Mutations in a minibinder against an Armillaria tetratricopeptide repeat protein

The target is a tetratricopeptide repeat-domain-containing protein from Armillaria.

Target sequence: MENIIINEQFRMAFYFNGDWQRAEYMQYKVLETYKDKFEKNHPKILDALSYLASIYWNQGRWKEAEELQLQVLELRNKVLGEEHPDTLTAMANLTCTYQNQGRWKEAEEVGTASLGIAEQSVRRRTS

Starting minibinder: EEEEESEELVKILKQYAKFFLDQFPQKIKLAKSKGGSPKMKKIIILALKAQFLKFVKFVEDMIEFMEEEEEEEE

A model of the two together, with the target as the first chain:
């Protein structure tokens, strides 16, 4: 328990100072500890993944951030629901990452029942 | 000793501010843009609110903790 608190403190300090490589290293150590301790859908694991995605985001590693942000969004939506503040935050983070990649359509569709709406639009146009 | 404790609290506050207010500048820009759907903007604004309220709660807890310590010393 003390080791994970120390690792989180180092991660926070490196993150604050923009040392993304060391922040990433410390965040992997935090994530490994949480995965040993908690189930994969546990809020602490999802938070740890979201923070790792933020580190990738700050480095301009958009594809790596997107992969984690999609995982976090999907699991938070399932566990907490789409109106939960943490789920909404995950939606907003993914929107930012899509926009930074120039993927404006995907950014617009985050957080909607977009499969339902998009499927209905596609069906109308193709039928 | 007290100065060292105060410096640690300020350092923790600064680190948590950066953590809680993650991606705020871009989210604010998106919320203010003329482009984008109303639904996307609503999600962004709600996320900004959620992040800000978490940070405010953290600051309130810190203030409460500091005030309780002062009362105990007095």
């Amino acid at each position: 328990m003390e080791n994970i608190i120390i690792n989180e403190q180092f991660r926070m300090a490196f993150y604050f100072n923009g040392d993304w490589q060391r922040a990433e290293y410390m965040q992997y150590k935090v994530l490994e500890t949480y995965k040993d301790k908690f189930e994969k859908n546990h809020p602490k694991i999802l938070d740890a993944l979201s923070y790792l995605a933020s580190i990738y985001w700050n480095q301009g590693r958009w594809k790596e951030a997107e992969e984690l942000q999609l995982q976090v969004l999907e699991l938070r939506n399932k566990v907490l629901g789409e109106e939960h503040p943490d789920t909404l935050t995950a939606m907003a983070n993914l929107t930012c990452t899509y926009q930074n990649q120039g993927r404006w359509k995907e950014a617009e569709e985050v957080g909607t029942a977009s499969l339902g709406i998009a499927e209905q639009s596609v069906r109308r146009r193709t039928s | 000793e007290e100065e060292e404790e105060s410096e640690e609290l300020v350092k923790i506050l600064k680190q948590y501010a950066k953590f809680f207010l993650d991606q705020f500048p871009q989210k604010i820009k998106l919320a203010k843009s003329k482009g984008g759907s109303p639904k996307m903007k609503k999600i962004i604004i709600l996320a900004l609110k959620a992040q800000f309220l978490k940070f405010v709660k953290f600051v309130e807890d810190m203030i409460e903790f500091m005030e309780e310590e002062e009362e105990e010393e007095e």

Every structure and every verdict on binding here comes from computation, not measurement.

The Q15G/I43F mutant is built from the starting design, the first parent, and is predicted to bind neither more strongly nor more weakly. In binder helix 1, Gln15 rests against target Phe16, whereas glycine only grazes Met12, Tyr15 and Phe16. In helix 3, Phe43 keeps the isoleucine's contacts with target Met91 and Gly111 and adds Leu88 and Ala92, but binder Ile44 loses Ala92. The mutations may each be neutral or may cancel, and the parent stays.

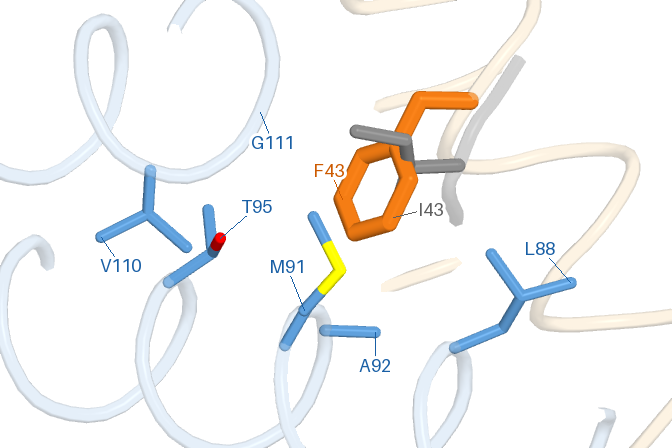
Binder mutation I43F, with the old side chain gray, the new one orange, and target residues including Leu88, Met91 and Ala92 blue. These views use one predicted model apiece and draw its polar contacts as dashes; the description keeps to bonds found in a majority of the models.

With K14I and A50V, predicted binding goes down sharply. In the parent, Lys14 of helix 1 lies against target Phe16, and Ala50 of helix 3 against Pro85. The mutant cannot be placed reliably on the target. Both new side chains branch close to the backbone, which may suit these helical sites poorly, but their effects cannot be separated.

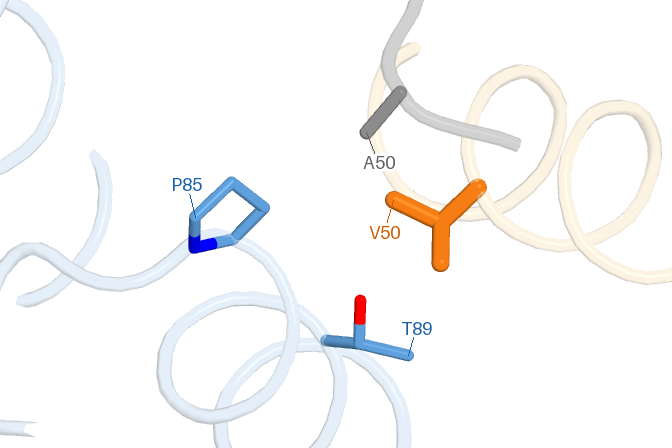
Binder mutation A50V beside target Pro85 and Thr89.

The expected effect of L30D on affinity is strongly detrimental. Leu30, in binder helix 2, leans on target Gln99, and with aspartate no dependable complex emerges. A shorter, charged side chain probably fails to cover the same surface and is costly to withdraw from water.

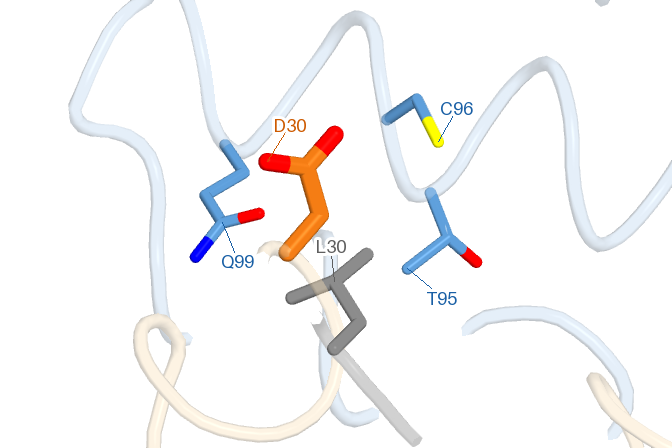
L30D, overlaid on the parent's pose, with target Thr95, Cys96 and Gln99.

Relative to the parent, I44H greatly weakens the modelled association. Ile44 of binder helix 3 fits against target Ala92 and Thr95, both of which offer methyl groups to an aliphatic partner. The mutant's position is uncertain, but a polar, flat imidazole seems a poor match for this patch.

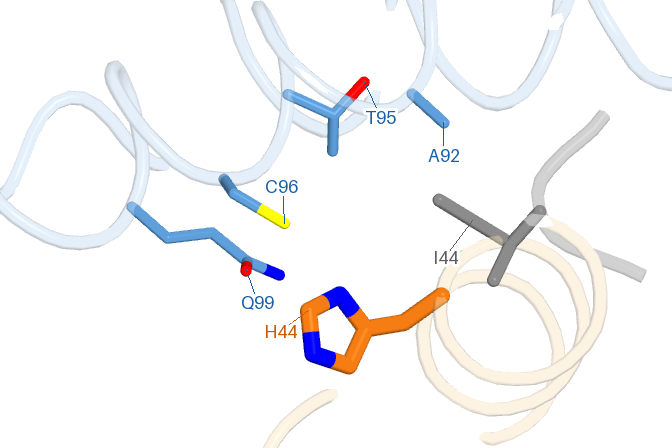
Binder mutation I44H near target Ala92, Thr95, Cys96 and Gln99.

The Q23V/Q26Y mutant is predicted to be a much weaker binder than the parent. Gln23, in the loop after binder helix 1, contacts target Trp57 and Asn93. Gln26, in helix 2, hydrogen-bonds to target Gln99, Asn100 and the backbone of Cys96. No trustworthy arrangement is found for the mutant. Tyrosine is unlikely to reproduce the amide's bonds, although the valine may be equally responsible.

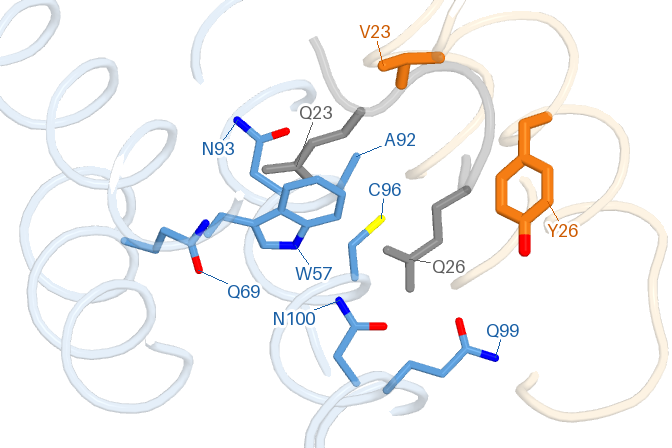
Q26Y and Q23V, superimposed on the parent's pose, with target Trp57, Asn93, Cys96, Gln99 and Asn100.

With Q15G alone, predicted binding goes up, and this mutant becomes the parent. Glycine gives up the glutamine's packing against target Phe16, but its binder neighbours gain: Ile12 reaches target Gln9, Lys18 reaches Trp20, and Phe19 trades Met12 for Ser54. Binder Asp22 loses its hydrogen bond to Ser54. Although glycine usually destabilizes a helix, removing the side chain may let helix 1 settle closer. The result also suggests that I43F cancelled this benefit in the earlier double mutant.

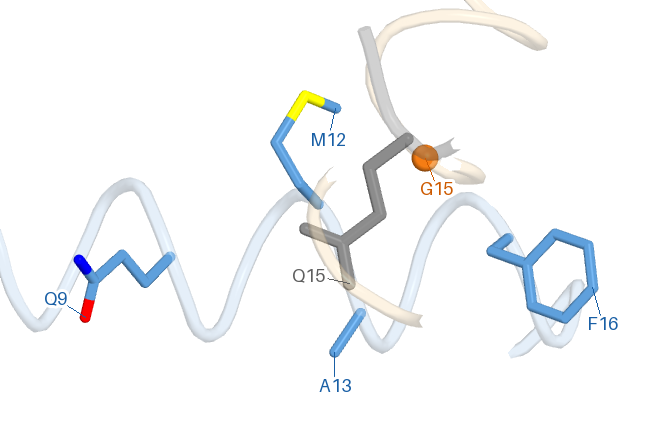
Binder mutation Q15G facing target Gln9, Met12, Ala13 and Phe16.

The computed effect of D22Q with Q26R is severely detrimental. In the new parent, loop residue Asp22 hydrogen-bonds to target Tyr15 and Asn58, while Gln26 retains its bonds to Cys96, Gln99 and Asn100. The mutant has no well-defined binding mode. Both replacements are longer and shift the charge in the positive direction, so either could upset polar contacts that depend on exact geometry.

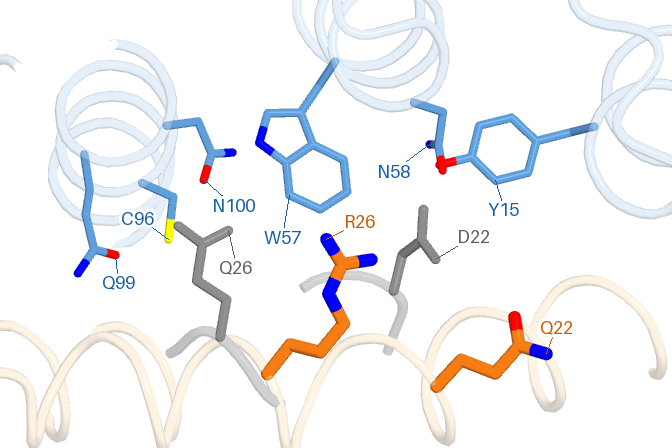
Q26R and D22Q, laid over the parent's pose, with target Tyr15, Asn58, Cys96, Gln99 and Asn100.

Made in the Gly15 parent, I44H again greatly weakens the predicted association. The isoleucine still meets target Ala92 and Thr95, and histidine again leaves the complex unresolved. The improvement in helix 1 apparently cannot make up for this change in helix 3.

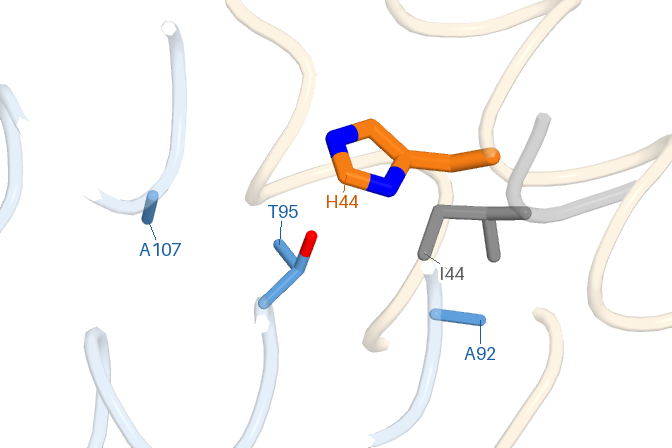
I44H, overlaid on the parent's pose, with target Ala92, Thr95 and Ala107.

The Q23T mutant is computed to be by far the weaker binder. Threonine in the binder loop still touches target Trp57, as glutamine does. However, binder Gln26 now also contacts Trp57 and loses its hydrogen bond to the Cys96 backbone, and binder Lys18 parts from Trp20. The short, branched residue may disturb the seating of its neighbours, so keeping a residue's own contact does not guarantee a harmless substitution.

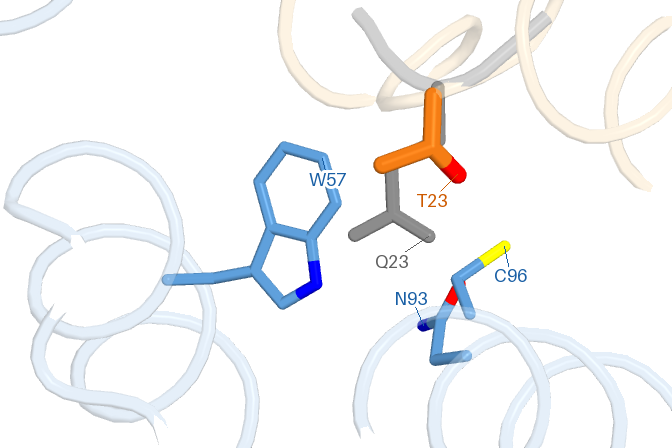
Binder mutation Q23T beside target Trp57, Asn93 and Cys96.

With G35K, predicted binding stays put. Gly35, in the loop between binder helices 2 and 3, only brushes target Glu108. Lysine could in principle pair with that carboxylate, but it makes no lasting contact and presumably remains in solvent. The mutation is not kept.

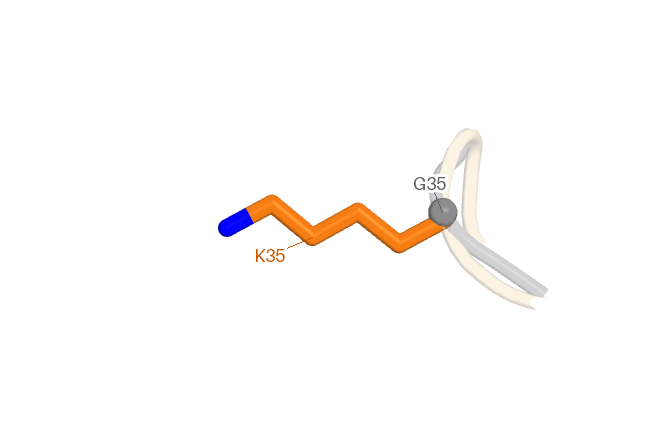
Binder mutation G35K, with no target residue near enough to draw.

No effect on affinity is expected from E5R. Neither glutamate nor arginine at this early position in binder helix 1 engages the target, which probably explains why charge reversal is tolerated. Binder Lys18 loses target Trp20 and Asp22 loses its bond to Asn58, without apparent cost. The parent is unchanged.

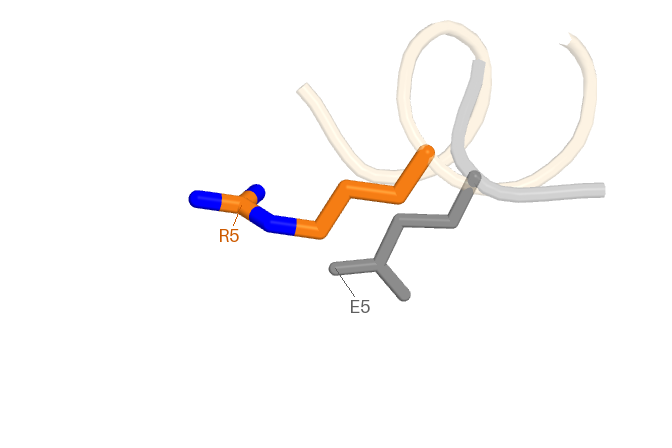
Binder mutation E5R, with no target residue within drawing range.

Relative to the parent, K18E markedly weakens the computed association. Lys18 of binder helix 1 lies against target Tyr15 and Trp20, and the glutamate mutant cannot be positioned with confidence. Aromatic rings accommodate lysine's long methylene chain and positive charge, so a shorter, negative side chain is plausibly a mismatch on both counts.

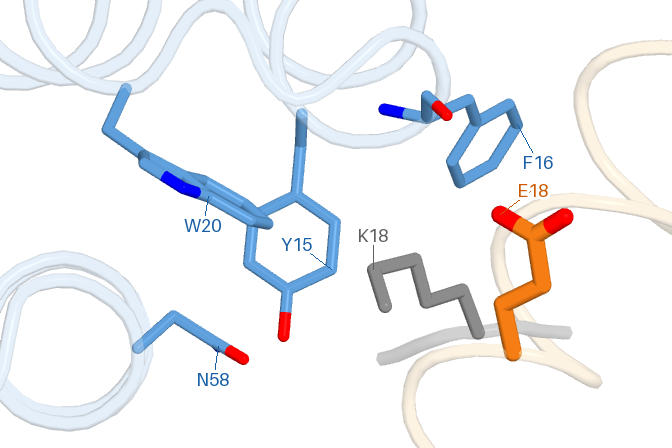
Binder mutation K18E among target Tyr15, Phe16, Trp20 and Asn58.

The I12T/F19V mutant is predicted to bind far more weakly. In helix 1 of the parent, Ile12 touches target Gln9, and Phe19 nestles against Tyr15, Tyr51 and Ser54. The mutant yields no reliable complex. Valine probably cannot fill the space of the aromatic ring, but threonine also removes nonpolar surface, and the loss cannot be assigned to either alone.

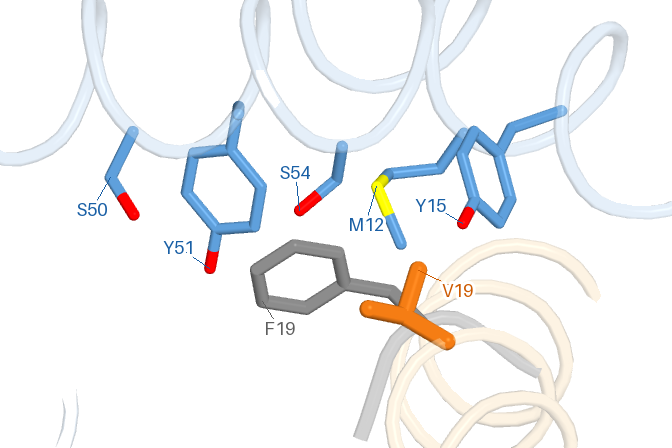
Binder mutation F19V with target Met12, Tyr15, Ser50, Tyr51 and Ser54.

With A50F, modelled binding falls steeply. The methyl group of binder Ala50 meets target Pro85, and with phenylalanine the binder finds no settled placement. There may simply be no room for more than a small side chain here, a reading that also fits the earlier mutant containing A50V.

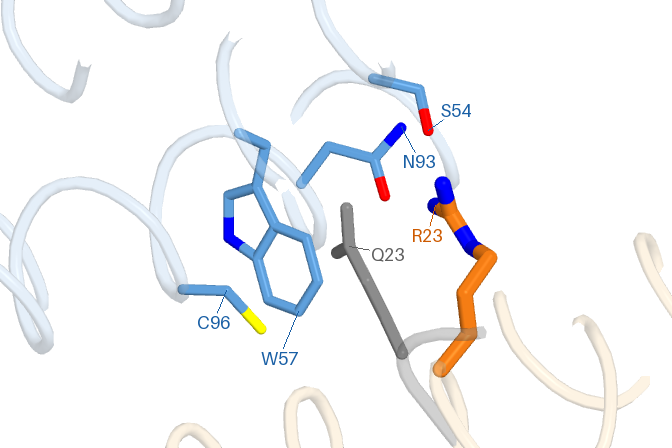
Binder mutation Q23R, overlaid on the parent's pose, with target Ser54, Trp57, Asn93 and Cys96.



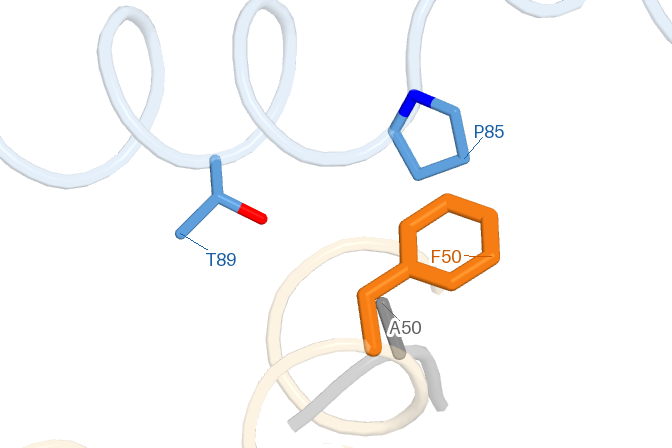
Binder mutation A50F beside target Pro85 and Thr89.

Relative to the parent, K14Y with F19W leaves the predicted association essentially unaltered. Tyr14 takes over the lysine's contact with target Phe16. Trp19 keeps target Tyr15 and Tyr51, adds Met12 and hydrogen-bonds to Ser54. Elsewhere, binder Lys18, Asp22 and Gln23 lose their contacts with Trp20, Asn58 and Trp57, respectively. The site seems to accept a larger aromatic ring, with local gains perhaps offset by these losses, and neither mutation is kept.

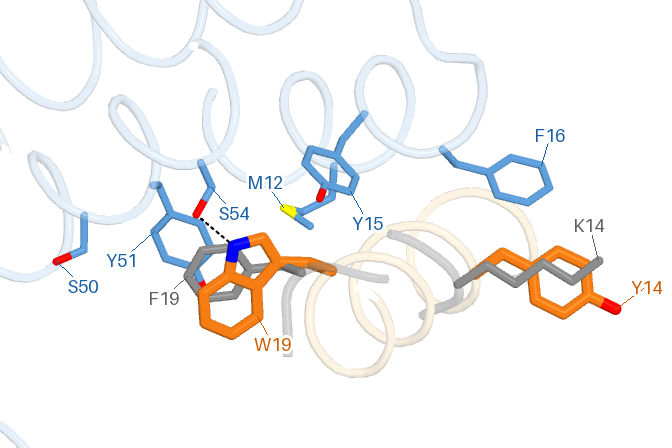
Binder mutations F19W and K14Y with target Met12, Tyr15, Phe16, Tyr51 and Ser54.

The D22N/K39R mutant is predicted to be the stronger binder and becomes the parent. Lys39, at the start of binder helix 3, only skims target Gly111 and Thr112. Arginine rests against Thr112 and hydrogen-bonds to the backbone of Glu108 and Val110, a natural role for a guanidinium group where a helix ends and leaves carbonyls exposed. In the binder loop, Asn22 bonds to target Ser54 in place of Tyr15 and Asn58. Binder Phe19 gains Ser50 and Gln23 gains Cys96, while Lys18 loses Trp20. This mutant alone cannot apportion the credit.

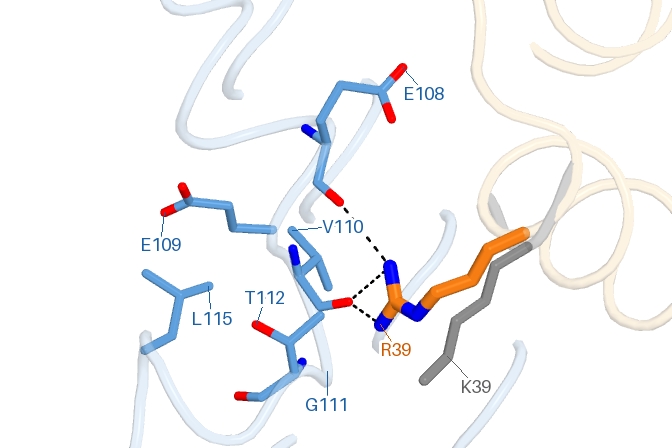
Binder mutation K39R near target Glu108, Val110, Gly111 and Thr112.

With the reversion R39K, predicted binding drops a long way, and the parent is retained. Lysine loses the backbone hydrogen bonds and makes only glancing contact with target Thr112. The contacts of binder Phe19 with Ser50 and Gln23 with Cys96 also disappear, and gains such as a bond from binder Lys18 to the Phe16 backbone do not compensate. Because Asn22 is still present, the preceding improvement appears to depend on arginine; whether asparagine helps alongside it is unknown.

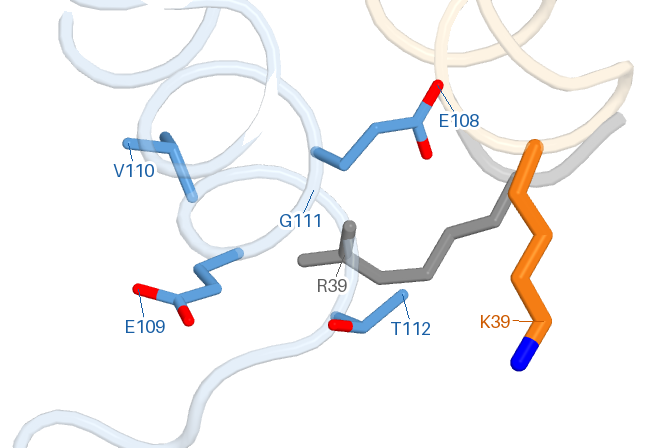
Binder mutation R39K beside the target segment from Glu108 to Thr112.

The best design by prediction carries Q15G, D22N and K39R, and its interface is modelled with confidence.

Final sequence: EEEEESEELVKILKGYAKFFLNQFPQKIKLAKSKGGSPRMKKIIILALKAQFLKFVKFVEDMIEFMEEEEEEEE

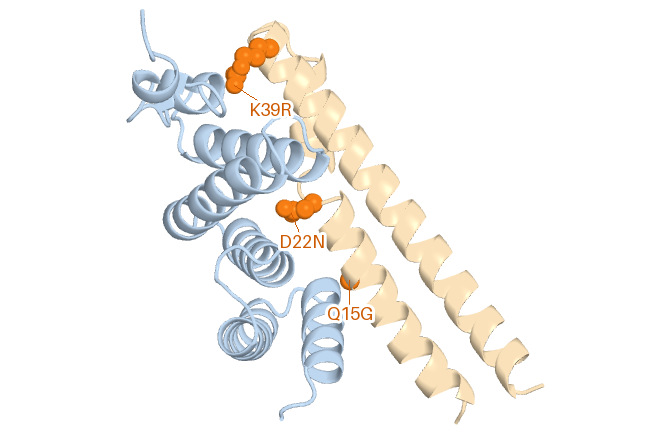
The whole final complex, with the target pale blue, the binder pale orange and the side chains that differ from the start as orange spheres.

For this target, the predictions favor a binder whose first helix fits closely against the aromatic surface around Tyr15, Phe16 and Tyr51. That means glycine at binder position 15, lysine at 18 and an aromatic ring at 19. In the middle of the interface they favor Gln23 against target Trp57, Gln26 bonding to the Cys96 backbone and Asn100, and Leu30 against Gln99, although positions 19 and 26 are changed only in double mutants. Along helix 3 they favor arginine at 39 to engage the target backbone at Glu108 and Val110, aliphatic residues at 43 and 44 over Met91, Ala92 and Thr95, and a small residue at 50 against Pro85.

The predictions argue against acidic residues at binder positions 18 and 30, histidine at 44, bulk at 50 and replacement of Gln23. The Q23R/A47E mutant, made from the Gly15 parent just before A50F, fits this pattern: it is predicted to bind far more weakly and has no reliable placement, though either the arginine beside target Trp57 or the glutamate replacing an alanine that grazes Leu88, Thr89 and Ala92 could be responsible. Positive charges at binder positions 5 and 35, which do not engage the target, offer no expected gain.